# Side-chain changes in a minibinder against an Smr/MutS family protein

The target was an Smr/MutS family protein from Pseudenhygromyxa sp. WMMC2535, possibly a single domain of it. Its site combined a largely nonpolar helical surface with more polar strands and loops.

Target sequence: MDGELDLHNFSPKEVAPLVREAIAVCRARGILDMRVVHGKGKGVLRRTVHALLDKHPGVESYRLGGQGEGGWGATMVRLRPPGADSG

Starting binder, 90 residues: SIKKKIKKAIKELKKVLREIAKTGTKDFTELKKKFNKVIKLLKKRYKNDKEQQKRIRVLKIALKGILKAEKKVMKKHIKMLILFLDAFLQ

In silico complex, binder last:
């Protein structure tokens, strides 16, 4: 398990369940750094992902990718350990 | 047991990853048939478990993504399927 989630081929409606499940599985396995690839395009997938991350209590922080991480086509996510939800 | 079948399915997907890395070509017809059978088994086993039904929906979405994937991104889609199968091994 490497914490990468590639969303290129999925619609915005499909993205929410994929992201939520990936976060749950990664946290349960102690994988606390995720790379979410959404592409650069029109930004629909990026905004959908960021909205999900903004409201998810298991997400500590996130940022757009840098050099070697996919740039603005990817979001790097830091997850809280299991049971350490914000709130 | 269902967990043994899931572990076997993950092993098969890891073999598929190695085959794609070496040949770059793979017929996914048999993979789709095998994973549809795994999904049917999961639906039966977790019929009354709403949280597991959500996981099964995610597996179905991921499997459909494999059918759409180009060769360059196929490895990433296989890795996602492995990730979501792993959810059942808690």

The binder's helix 3 laid Arg55, Val58 and Ile61 against the target's helical surface. Helix 4 contributed the nonpolar Met80, Leu83 and Phe84, flanked by salt bridges. All structures and outcomes here came from computation, not from measurements of binding.

## Step 1: N36D

Binder Asn36, in helix 2, had no lasting contact with the target. Predicted affinity was essentially unchanged with aspartate, which also made none. The starting design remained the running best.

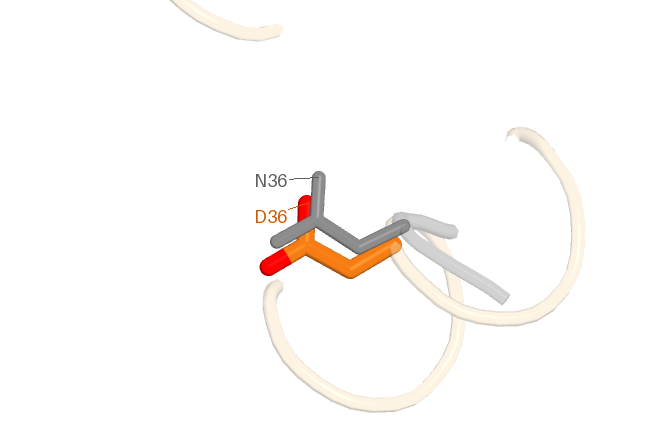
N36D, with the old side chain gray and the new one orange; target residues, blue in other close-ups, are too distant to appear. Each close-up shows one of several predicted models, with close polar atoms joined by dashes; the text goes by what most predictions agree on, which may be fewer bonds.

## Step 2: V58I

Binder Val58 rested against target Pro17 and Glu21. Isoleucine gave a poorer predicted binder and was dropped. It kept both partners, but binder Arg55 stopped packing against Glu21, suggesting that even one extra carbon crowded this spot.

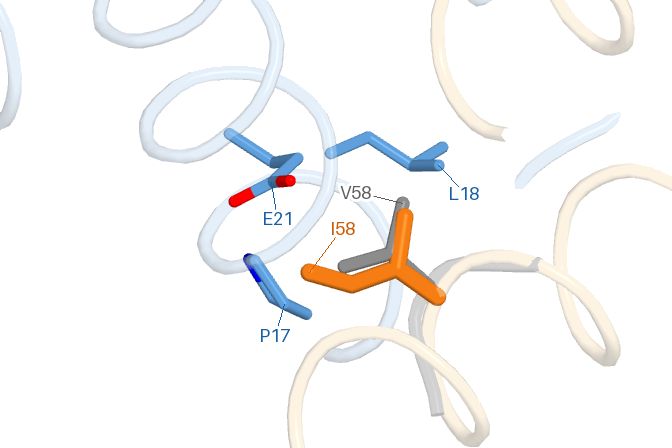
V58I beside target Pro17, Leu18 and Glu21.

## Step 3: K79R

In helix 4, binder Lys79 formed a salt bridge with target Asp2. Arginine left predicted binding about the same and was not kept. It only grazed Asp2, so the bridge probably mattered little.

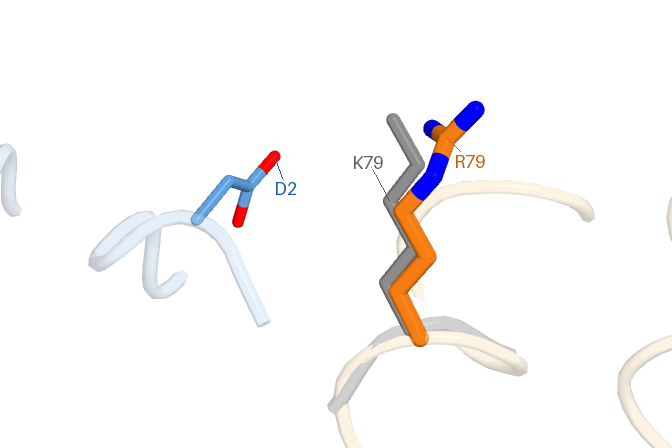
K79R beside target Asp2.

## Step 4: K72E

Binder Lys72, also in helix 4, had no steady target partner. Reversing its charge hardly altered predicted affinity, and the running best stood. Glutamate found no partner either, although binder His77 moved its hydrogen bond from target Asn9 to the His8 backbone, and the bridge to target Asp2 disappeared.

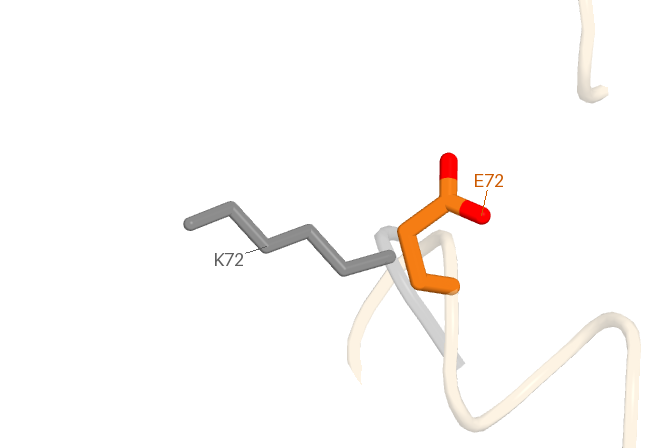
K72E, with no target residue near enough to show.

## Step 5: R55Y+I61L

Binder Arg55 formed a salt bridge with target Glu21, while binder Ile61 nestled among target Phe10, Glu14, Pro17 and Leu18. Predicted binding was weaker after the double change, which was discarded. Tyrosine touched target Glu21 and Val25 but could not replace the charge pair, and leucine retained only Glu14 and Leu18. Either loss could have been responsible.

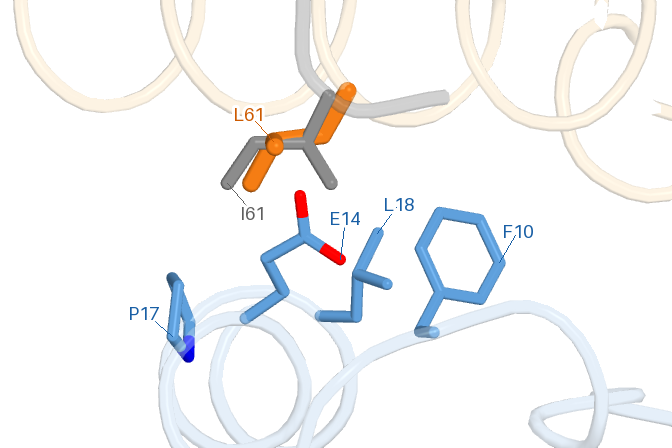
I61L among target Phe10, Glu14, Pro17 and Leu18.

## Step 6: G65V

Binder Gly65, in helix 3, lay just within reach of target Asn9 and Phe10. Valine produced a comparable predicted binder and was not adopted. It leaned on Phe10, but the binder shifted and its Lys76 lost a salt bridge to target Asp6. Gains and losses may have cancelled.

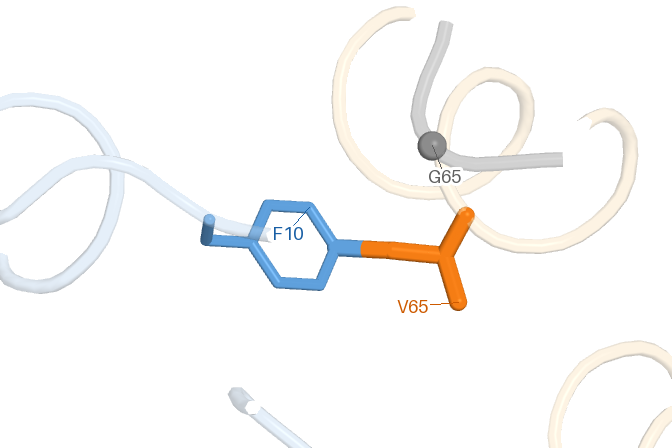
G65V beside target Phe10.

## Step 7: V58Y

Binder Val58, still against target Pro17 and Glu21, became tyrosine. Predicted affinity was far lower, and valine stayed. The binder could no longer be placed reliably on the target. Together with the isoleucine result, this suggested a tight space in which the penalty grew with side-chain size.

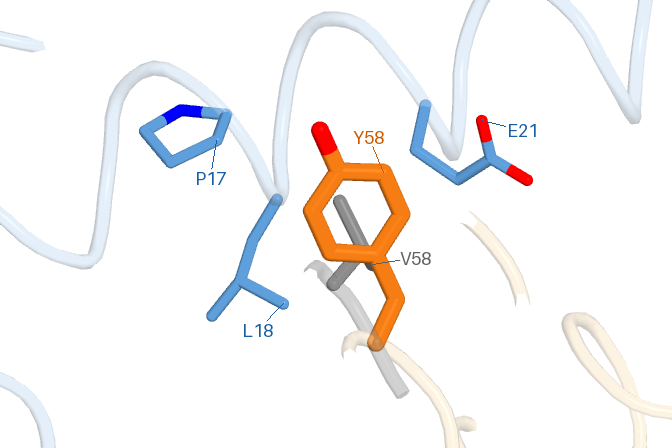
V58Y with target Pro17, Leu18 and Glu21.

## Step 8: F88L

Binder Phe88, near the end of helix 4, made no persistent target contact. Leucine was predicted to stabilize the complex, and this design became the running best. Leucine made no such contact either, but binder Met80 reached target Leu18 and binder Ala87 reached target Val25, while some contacts with target Asn9 and Glu21 lapsed. The benefit was probably indirect, perhaps through the way helix 4 settled.

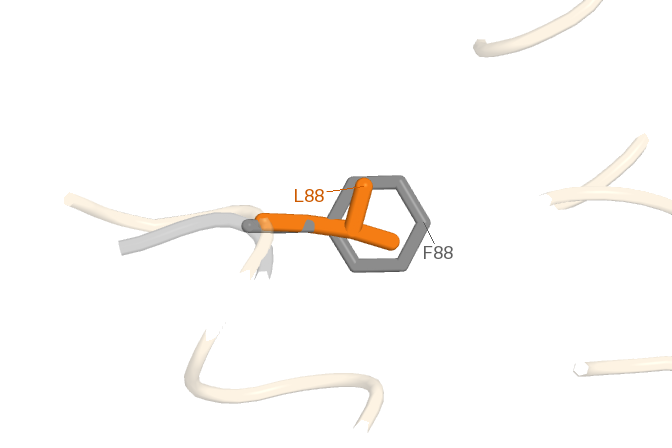
F88L, with no target residue close enough to draw.

## Step 9: A62M+V73I

Binder Ala62, in helix 3, brushed target Leu18, and binder Val73, in helix 4, brushed target Asp6 and Asn9. Predicted binding was stronger, so both changes joined F88L in the running best. Methionine extended to target Phe10, whereas isoleucine made only glancing contact with target Asp6, His8 and Asn9. The larger side chains may have filled spare room, but neither was tested alone.

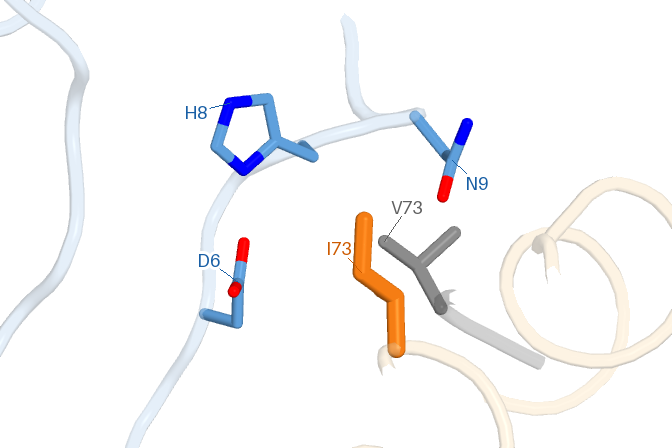
V73I near target Asp6, His8 and Asn9.

## Step 10: D49S

Binder Asp49 sat in a loop without a regular target partner. Serine made little difference to predicted affinity and was not retained. It too stayed out of the interface.

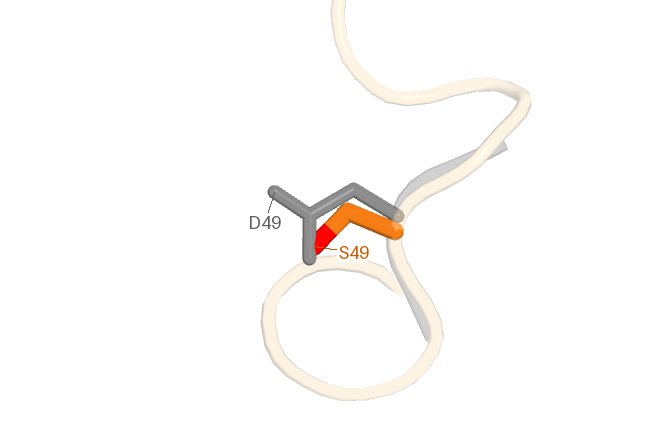
D49S, with no target residue in drawing range.

## Step 11: K68L

Binder Lys68, in helix 3, lay against target Asn9. With leucine, predicted binding held level, and the running best was unchanged. Leucine made the same contact, which apparently needed no positive charge.

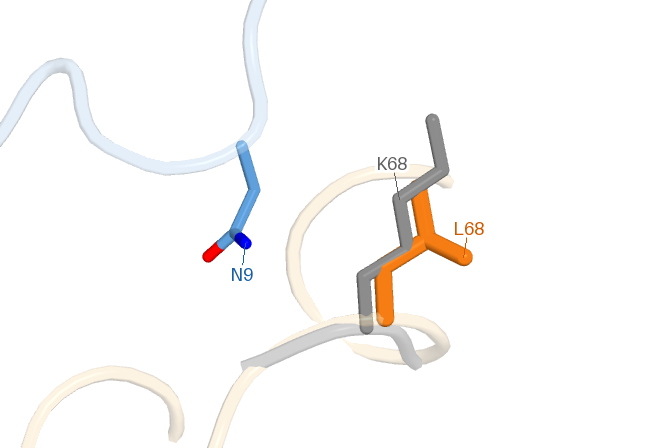
K68L beside target Asn9.

## Step 12: F84A

The ring of binder Phe84 covered target Glu21, Ala22 and Val25. Trimming it to alanine was predicted to destabilize the complex greatly, so phenylalanine stayed. Alanine scarcely reached Val25 and lost the other partners, probably leaving a cavity in the nonpolar center of the interface.

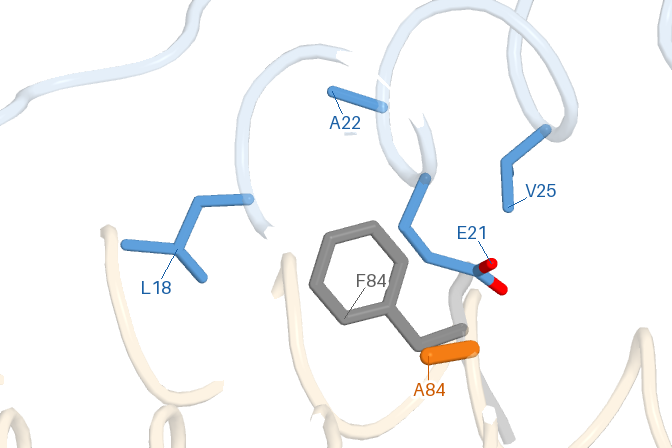
F84A facing target Leu18, Glu21, Ala22 and Val25.

## Step 13: G65F+F84Y

Binder Gly65 skimmed target Asn9 and Phe10, and binder Phe84 lay on target Glu21, Ala22 and Val25. Changing both gave a far poorer predicted binder, which was set aside. No dependable bound arrangement emerged to explain why. A ring at position 65 might have clashed, or the tyrosine hydroxyl might have been buried without a partner.

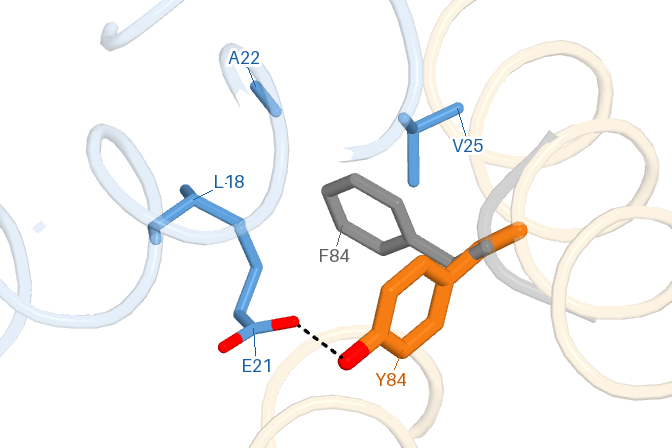
F84Y with target Leu18, Glu21, Ala22 and Val25.

## Step 14: I73F+K76R

Binder Ile73 lightly touched target Asp6, His8 and Asn9. Binder Lys76 bridged to target Glu4 and Asp6, close to the target's positive Arg35. Predicted affinity stayed about level, and neither change was carried forward. Phenylalanine settled against His8, while arginine preserved both salt bridges and, presumably, the repulsion from Arg35.

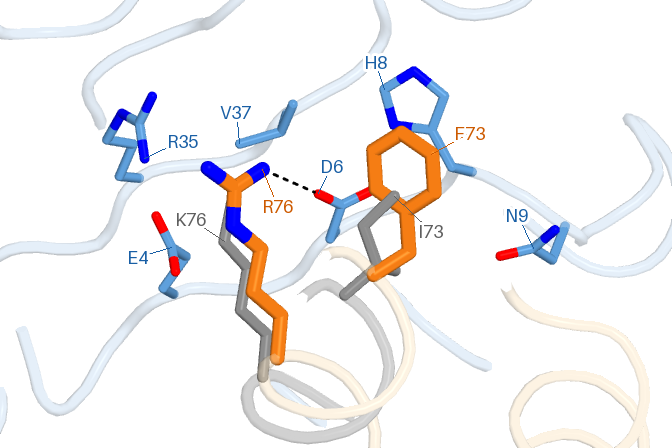
I73F+K76R with target Glu4, Asp6, His8, Asn9, Arg35 and Val37.

## Step 15: A69I+L83D

Binder Ala69, in a loop, grazed target Asn9, and binder Leu83 rested on target Arg29. Predicted binding was much weaker, and the pair was rejected. Yet isoleucine packed against Asn9, and aspartate gained a salt bridge to Arg29 and a hydrogen bond to the target's Met1 backbone. Stripping water from a carboxylate may have cost more than these bonds repaid, although A69I could not be ruled out as the cause.

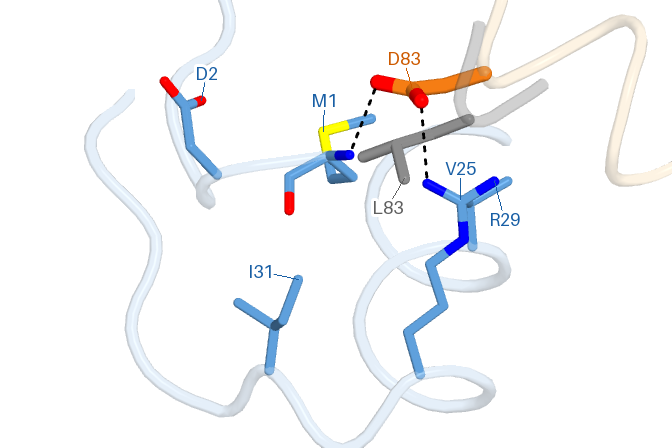
L83D among target Met1, Asp2, Val25, Arg29 and Ile31.

## Step 16: K68Q

Binder Lys68, in contact with target Asn9, became glutamine. The result was a similar predicted binder, and lysine stayed. Glutamine hardly reached Asn9, so this contact seemed to contribute little.

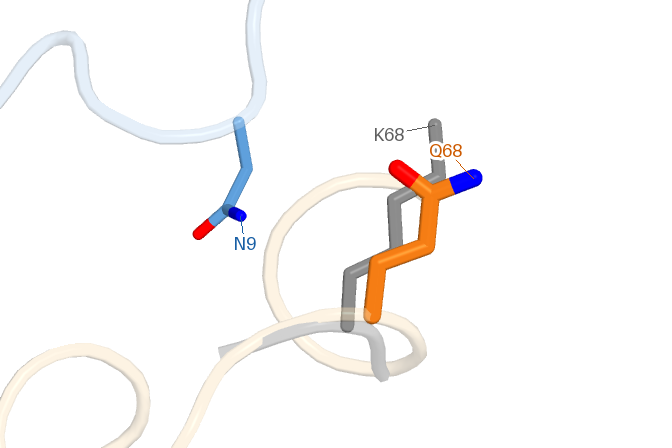
K68Q beside target Asn9.

## Step 17: H77N

Binder His77, in helix 4, touched target Asp6 and Phe10 and hydrogen-bonded to the target's His8 backbone. Predicted affinity was higher with asparagine, which entered the running best. It bonded to the Asp6 backbone instead. Binder Met80 gained target Gly3 and Cys26 as neighbors, while binder Met62 left Phe10. The smaller amide may have suited the target's strand and let helix 4 sit more snugly.

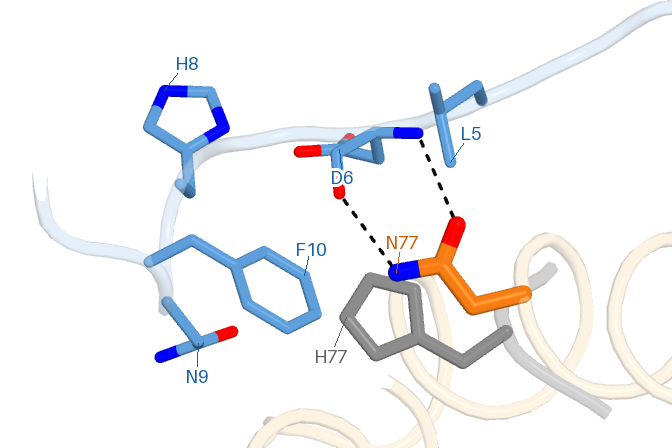
H77N with target Leu5, Asp6, His8, Asn9 and Phe10.

## The final design: A62M+V73I+H77N+F88L

The best design overall carried these four changes and was a far better predicted binder than the start.

Final sequence: SIKKKIKKAIKELKKVLREIAKTGTKDFTELKKKFNKVIKLLKKRYKNDKEQQKRIRVLKIMLKGILKAEKKIMKKNIKMLILFLDALLQ

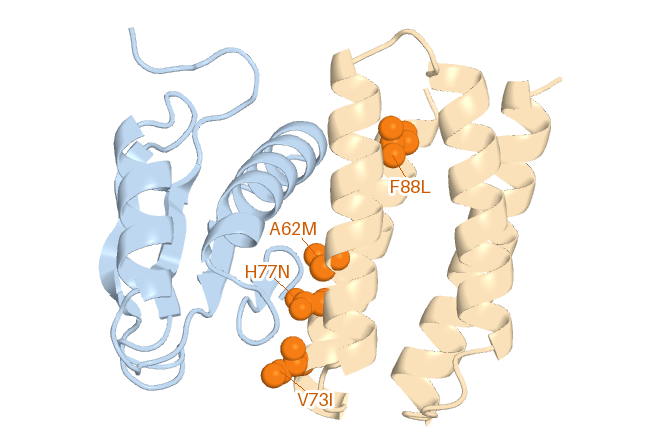
The final complex, with the target pale blue, the binder pale orange and the changed side chains as orange spheres.

## What this target wants from a binder

The predictions favored a closely fitted nonpolar center. Binder position 84 called for a large hydrophobic side chain, here phenylalanine, over target Glu21, Ala22 and Val25. Position 58 called for a compact one, valine, against target Pro17, Leu18 and Glu21. Binder Ile61, Met62, Met80 and Leu83 completed this surface, although their separate contributions were not isolated.

Around that center, the favored design placed binder Asn77 on the backbone of target Asp6 and kept salt bridges from binder Arg55, Lys76 and Asp86 to target Glu21, Asp6 and Arg29, respectively. The predictions also preferred binder Met62 and Ile73 as a pair, and Leu88 outside the direct contacts. The changes tried at binder positions 36, 49, 68, 72 and 79 mattered little.

The predictions argued against enlarging Val58 or cutting back Phe84 in the binder. They also disfavored R55Y+I61L, G65F+F84Y and A69I+L83D, suggesting caution about giving up the bridge to target Glu21 or putting polar groups into the nonpolar patch, even where a new salt bridge could form.